Student: How does a helical minibinder cover a site that mixes exposed aromatic and aliphatic side chains with arginines and lysines? The target is the NTF2 domain of human nuclear RNA export factor 3, and the binder has 76 residues.

Target: LVLQFLQQYYLIYDSGDRQGLLSAYHDEACFSLSIPFNPEDSAPSSFCKFFKDSRNIKILKDPYLRGELLKHTKLDIVDSLSALPKTQHDLSSFLVDMWYQTEWMLCFSVNGVFKEVEGQSQGSVLAFTRTFIATPGSSSSLCIVNDKLFV

Starting binder: SNRITAESKRQATRVFDDLVAEIETKADNTDDPETKAYVYEMIGFYRDLFDQAVKEHKDDEAMFVVVDAEDLKRLF

Structure prediction before any mutation:
């Protein structure tokens, strides 16, 4: 179930049109983005322009301010995802860790890599960690209620 | 509103407690007393939220707390 979900999710995510992900998210889902920040890291990436939206806990420690950066609703989430750089994920790299599993809810993390496919960073390979909370939907689908992305 | 059974409550609690134990180990091994103090304060904050979510039988909220608390590992 999880592997089929990831295959379908990233097929759309990497397609160049992320609006197809609207049906994957619960109406009131949450999304967060964290980008590592290290003053000694001078390597450019196309994700650096999203630093102001980052919930990186090394930088933003006040829980009230961290809560303000959560994206809510599937519309806002998909708009946020659509603004992120275009990618090609390497599904063979994915390592899935199941945290919590009931008949009504899954929580799992994915560690893997992707390639940036446009812009000055084209061809760069980046590692990511992503944690999903999802509920089973109809027809063996998953509906995302929480999506935490760390790049 | 999601339901939580006795079994799912035990599973969620084990996940949260295992996470907290891992974070405490990392905090105890750090040389930075400000980070250690912050981490222990935030463990308390997250435990209060987690316990309330479980008391209210809301495993979606309990697991949101777990996923958010996992960020404390990034301090190390």
């Amino acid at each position: 179930l999880v592997l089929q979900f990831l295959q379908q999710y990233y097929l759309i995510y990497d397609s160049g049109d992320r609006q197809g992900l609207l049906s994957a998210y619960h109406d009131e889902a949450c999304f967060s983005l964290s980008i590592p920040f290290n003053p000694e890291d001078s390597a450019p990436s196309s994700f650096c322009k999203f630093f102001k939206d980052s919930r990186n806990i090394k930088i933003l420690k006040d829980p009230y301010l961290r809560g303000e950066l959560l994206k809510h609703t599937k519309l806002d989430i998909v708009d946020s995802l659509s603004a992120l750089p275009k990618t090609q994920h390497d599904l063979s790299s994915f390592l899935v860790d199941m945290w919590y599993q009931t008949e009504w809810m899954l929580c799992f993390s994915v560690n893997g890599v992707f390639k940036e496919v446009e812009g000055q960073s084209q061809g760069s390979v980046l590692a990511f960690t992503r944690t999903f909370i999802a509920t089973p939907g109809s027809s063996s689908s998953l509906c995302i209620v929480n999506d935490k992305l760390f790049v | 509103s999601n339901r939580i059974t006795a079994e799912s409550k035990r599973q969620a609690t084990r996940v949260f407690d295992d996470l907290v134990a891992e974070i405490e180990t990392k905090a105890d091994n750090t040389d930075d007393p400000e980070t250690k103090a912050y981490v222990y304060e935030m463990i308390g904050f997250y435990r209060d939220l987690f316990d309330q979510a479980v008391k209210e039988h809301k495993d979606d909220e309990a697991m949101f707390v777990v996923v958010d608390a996992e960020d404390l590992k990034r301090l190390f």

Tutor: It must bury nonpolar surface without leaving charges stranded. Every structure and outcome here is computed, and none is measured. Each round edits the incumbent, the best design so far. Edited residues belong to the binder, and their contact partners to the target.

Student: Round one is Phe64Ser, in helix 3, where the ring rests against the target's Asn146. What happens?

Tutor: The modelled interface holds steady, so the start remains the incumbent. Serine hydrogen-bonds to Asn146, perhaps making up for the lost packing.

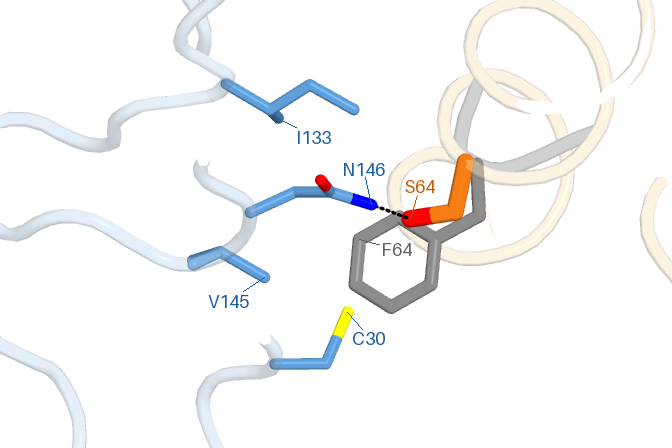
Phe64Ser, with the old side chain gray, the new one orange, and target residues Cys30, Ile133, Val145 and Asn146 blue. Here and below, any dashes link polar atoms that lie close in one sampled model; a bond that most other predictions lack is treated as absent in the text.

Student: What about Asp60Phe? The aspartate only grazes the target's Met105.

Tutor: The modelled interface improves, and this becomes the incumbent. Phenylalanine reaches Trp104, Met105, Ile133, Thr135 and Val145. That largely nonpolar patch probably suits a ring better than a carboxylate, which is costly to strip of water.

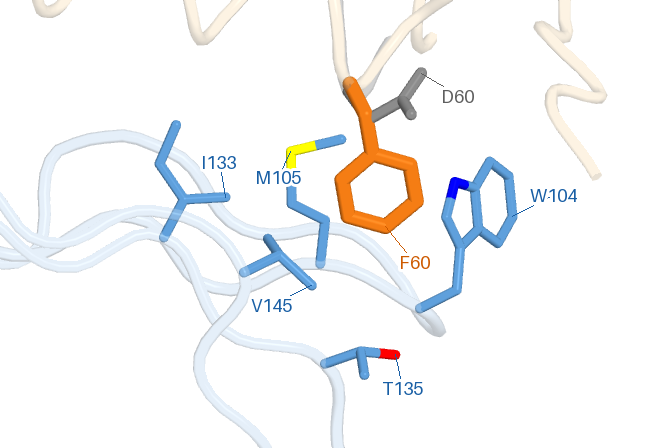
Asp60Phe with target residues Trp104, Met105, Ile133, Thr135 and Val145.

Student: In helix 1, Ser8 has a backbone hydrogen bond with the target's Tyr100. How does Ser8Asp fare?

Tutor: The modelled interface is about the same, and the edit is dropped. Aspartate keeps that bond and adds contact with Thr102, apparently to little benefit.

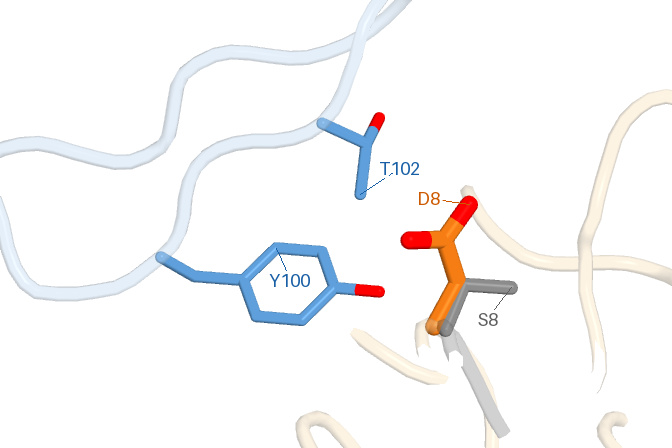
Ser8Asp beside the target's Tyr100 and Thr102.

Student: And Ser8Val, replacing the same serine?

Tutor: Again the modelled interface is level, so serine stays. Valine touches Thr102 but loses the backbone bond, possibly an even trade.

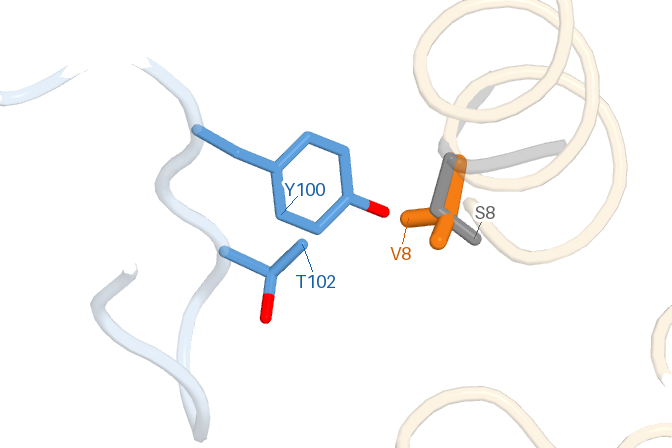
Ser8Val beside the target's Tyr100 and Thr102.

Student: Next come Phe45Tyr and Glu70Asp. Phe45 lies against the target's Pro63, and Glu70 forms a salt bridge with Lys148.

Tutor: They leave the modelled interface much as it was, and the incumbent stands. Both replacements keep their partners, as one might expect when a ring replaces a ring and an acid an acid.

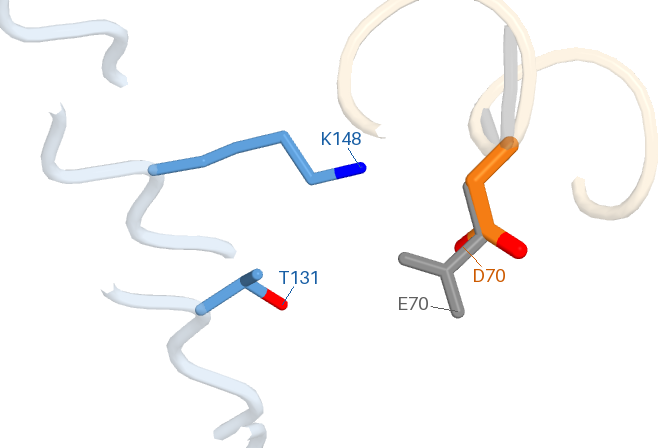
Glu70Asp near the target's Thr131 and Lys148.

Student: What of Leu49Glu with Val67Ile? Leu49 has no lasting target contact, while Val67 sits among Trp99, Thr131, Ile133 and Lys148.

Tutor: The modelled interface hardly changes, and neither is kept. Glu49 also finds no steady partner. Isoleucine retains valine's contacts, including a backbone bond with Lys148, and adds Asn146, so valine probably fills the space well enough already.

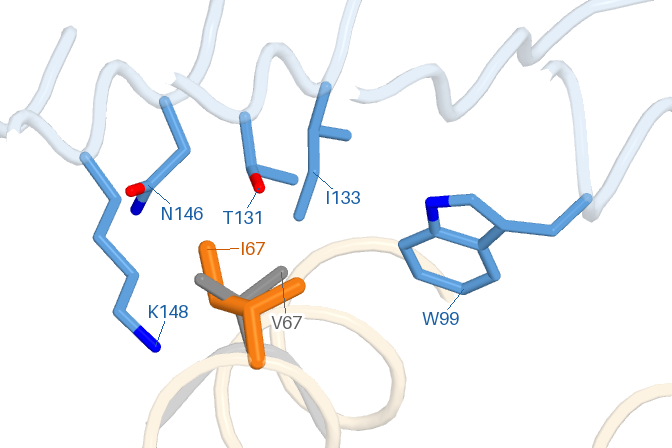
Val67Ile among target residues Trp99, Thr131, Ile133, Asn146 and Lys148.

Student: In the incumbent, Phe64 touches the target's Cys30, Ile133, Val145 and Asn146. What does Phe64Tyr do?

Tutor: It makes no real difference to the modelled interface and is set aside. Tyrosine keeps only Asn146, suggesting that the other contacts contribute little.

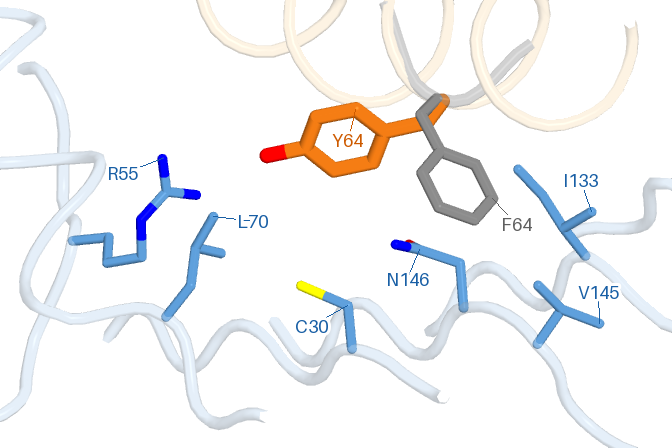
Phe64Tyr with target residues including Cys30, Ile133, Val145 and Asn146.

Student: Consider Ser8Phe with Tyr38Asp. Ser8 has its backbone bond with Tyr100; Tyr38, in helix 2, leans on the target's Ile57 and Lys61 and hydrogen-bonds to the Lys61 backbone.

Tutor: The modelled interface deteriorates, and both are discarded. Phe8 meets Tyr100 and Trp104, and Asp38 forms a salt bridge with Lys61, but the binder's Ala12, Val15 and Met42 lose their former packing. Either extra bulk at position 8 or the missing tyrosine could be responsible.

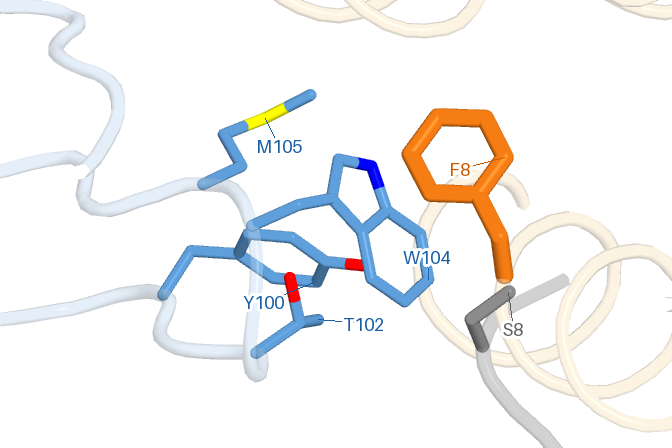
Ser8Phe with target residues Tyr100, Thr102, Trp104 and Met105.

Student: How about Met42Tyr with Asp71Trp? Met42 contacts the target's Pro63, while Asp71 touches Ile57 and forms salt bridges with Arg66 and Lys148.

Tutor: Here the modelled interface deteriorates sharply, so the incumbent stays. Tyr42 contacts Ile57 instead, and Trp71 lies against Ile57, Arg66 and Phe150 without either bridge. The binder's Tyr38 also loses Lys61. Removing an acid between two positive charges is a plausible cause, though the edits are not separated.

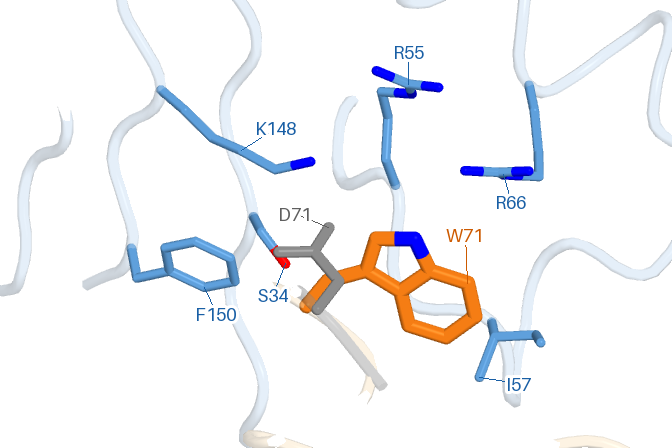
Asp71Trp with target residues including Ile57, Arg66, Lys148 and Phe150.

Student: And Phe45Met with Asp71Met, replacing the ring on the target's Pro63 and that same aspartate?

Tutor: The pair is rejected, as the modelled interface deteriorates greatly. Met45 has no stable contact, and Met71 touches Arg55, Ile57 and Lys148 but offers no charge. Binder Asp68 loses its bridge to Arg66, and binder Glu70 its bridge to Lys148. Lost charge pairing and lost ring packing may both matter.

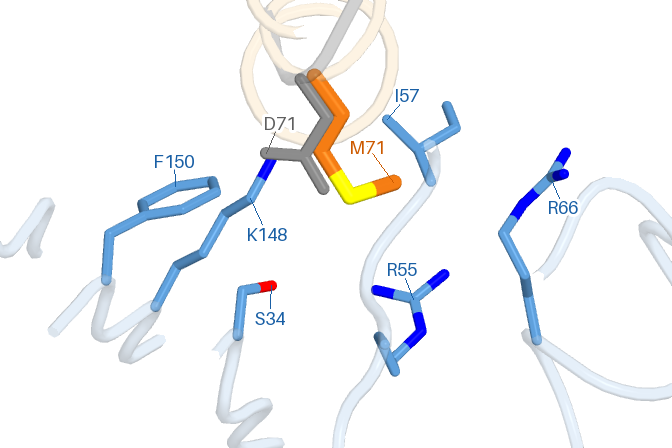
Asp71Met with target residues including Arg55, Ile57, Arg66 and Lys148.

Student: What about Gln11Arg with Asp71Leu? Gln11 rests on the target's Tyr100, and Asp71 has its bridges to Arg66 and Lys148.

Tutor: Once more the modelled interface deteriorates severely, and neither edit survives. Arg11 hydrogen-bonds to the Gln101 backbone, while Leu71 scarcely reaches the target. All three replacements of Asp71 fare badly, which implicates its charge, although each comes with a second edit.

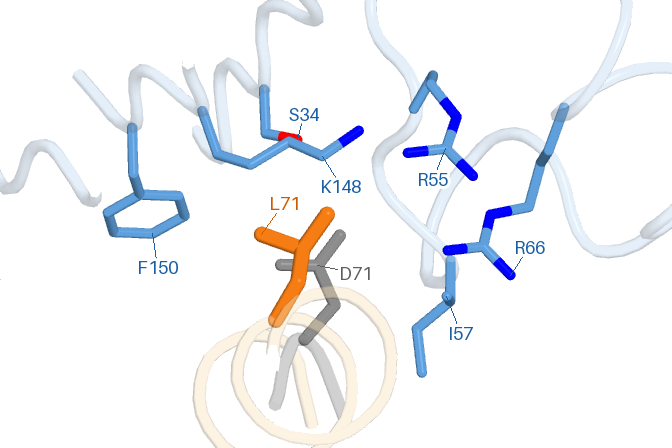
Asp71Leu with target residues including Ser34, Arg55, Arg66 and Phe150.

Student: Next are Asp68Glu and Glu70Tyr. Asp68 pairs with the target's Arg55 and Arg66, and Glu70 with Lys148.

Tutor: The modelled interface is essentially unchanged, and the incumbent remains. Glu68 bridges only to Arg55, and Tyr70 has no regular partner. The lost bridges seem dispensable, perhaps because binder Asp71 serves the same target residues.

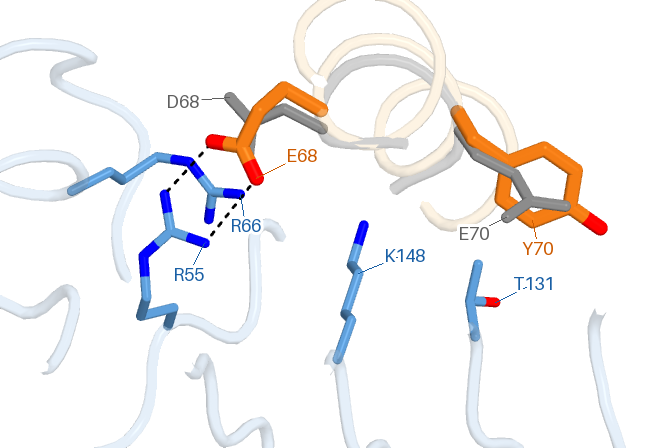
Asp68Glu and Glu70Tyr with target residues Arg55, Arg66, Thr131 and Lys148.

Student: What does Tyr38Gln do alone, where tyrosine meets the target's Ile57 and Lys61?

Tutor: With glutamine the modelled interface deteriorates, so tyrosine stays. Gln38 touches Lys61 but loses Ile57 and the backbone hydrogen bond, and the binder's Met42 and Phe45 come off the target's Pro63. Tyrosine probably helps seat helix 2.

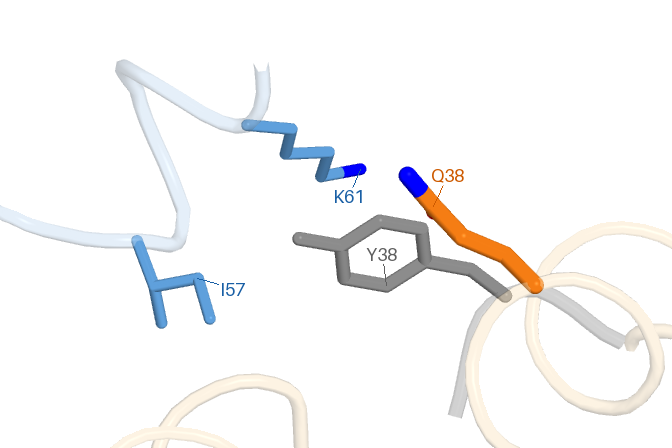
Tyr38Gln beside the target's Ile57 and Lys61.

Student: And Gln11Trp with Met63Phe? Both old residues contact the target's Tyr100, and Met63 also reaches Met105 and Cys107.

Tutor: The modelled interface deteriorates steeply, and both are dropped. The rings keep those partners, and Phe63 adds Trp99, but binder Ser8 and Ala12 lose their contacts with Tyr100, and binder Val15 loses Trp99. The added bulk may displace helix 1, though neither edit can be blamed alone.

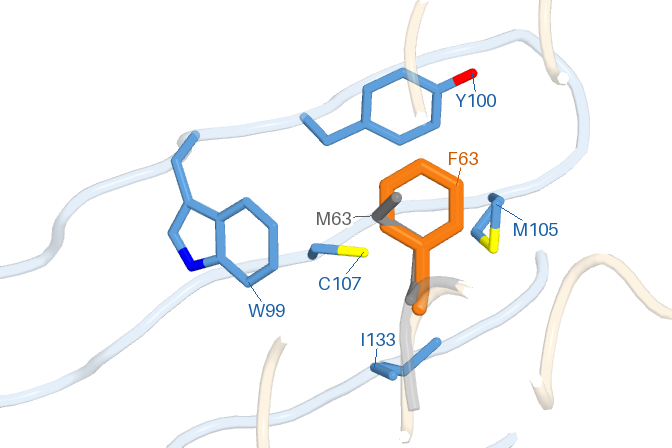
Met63Phe among target residues Trp99, Tyr100, Met105, Cys107 and Ile133.

Student: What about Phe45Tyr with Phe64Ser? One ring sits on the target's Pro63, the other against Cys30, Ile133, Val145 and Asn146.

Tutor: The modelled interface improves slightly, and both edits enter the incumbent. Tyr45 keeps Pro63, Ser64 hydrogen-bonds to Asn146, and binder Met63 gains Trp99. Each edit appeared in an earlier neutral round, and the contacts do not clearly explain the difference.

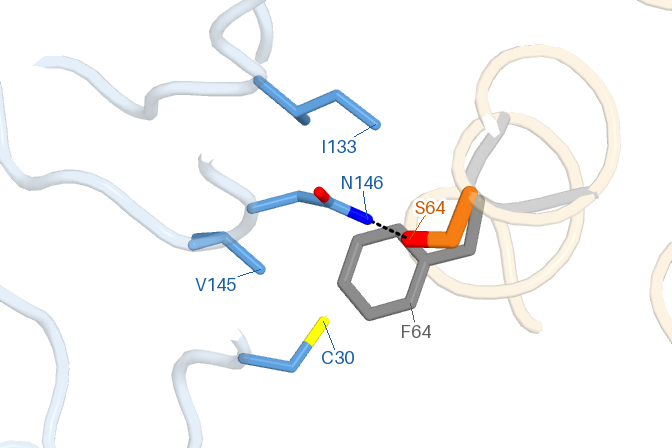
Phe64Ser with target residues Cys30, Ile133, Val145 and Asn146.

Student: Val15 lies against the target's Trp99. How does Val15Tyr fare?

Tutor: The modelled interface stays level, and valine is retained. Tyrosine also contacts Trp99, and binder Ala12 gains a backbone bond with Tyr100, but the smaller side chain appears sufficient.

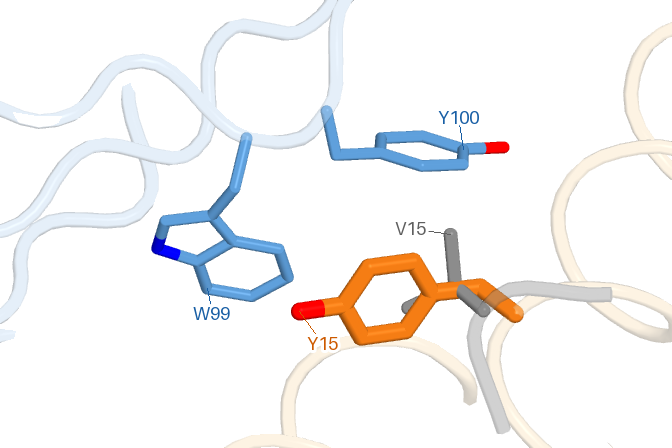
Val15Tyr beside the target's Trp99 and Tyr100.

Student: And Ser8Asp with Asp59Gly? Ser8 has its backbone bond with the target's Tyr100, and Asp59 touches Met105.

Tutor: Together they improve the modelled interface a little and are carried forward. Asp8 keeps the bond and adds Thr102, while Gly59 only brushes Met105. Ser8Asp alone was neutral on an earlier incumbent, so removing an acid beside the nonpolar patch may help, but that edit is never isolated.

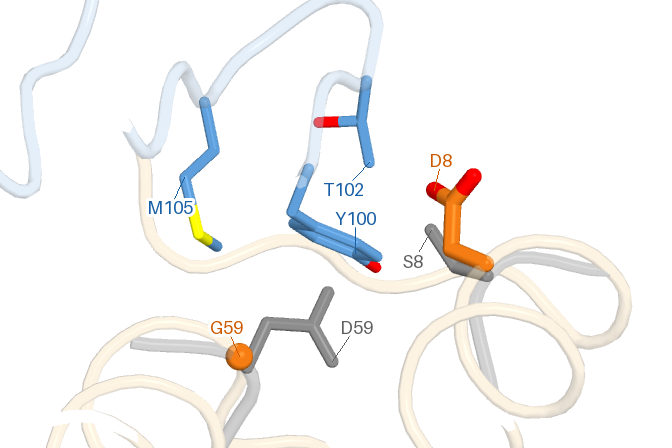
Ser8Asp and Asp59Gly with target residues Tyr100, Thr102 and Met105.

Student: Which design ranks best overall?

Tutor: The one carrying Ser8Asp, Phe45Tyr, Asp59Gly, Asp60Phe and Phe64Ser. Its modelled interface improves greatly on the start and is predicted with confidence.

Final binder: SNRITAEDKRQATRVFDDLVAEIETKADNTDDPETKAYVYEMIGYYRDLFDQAVKEHKGFEAMSVVVDAEDLKRLF

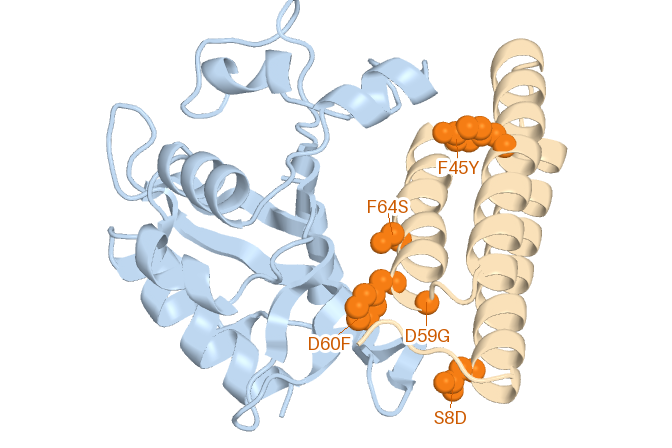
The final complex, with the target pale blue, the binder pale orange, and side chains that differ from the start as orange spheres.

Student: So what does this target want from a binder?

Tutor: The predictions favor phenylalanine over an acid at binder position 60, against the target's Met105, Thr135 and Val145. Moderately sized nonpolar side chains at 15, 63 and 67 suffice around the target's Trp99. They favor aspartate at 71, between the target's Arg66 and Lys148, with either acid accepted at 68. In helix 2, they favor tyrosine at 38, offering both packing and a hydrogen bond, and probably an aromatic ring at 45 over the target's Pro63.

Binder positions 64 and 70 tolerate variety, as does 8 among smaller residues. The predictions argue against a nonpolar residue at 71, a smaller polar one at 38, and large rings at 11 and 63 together.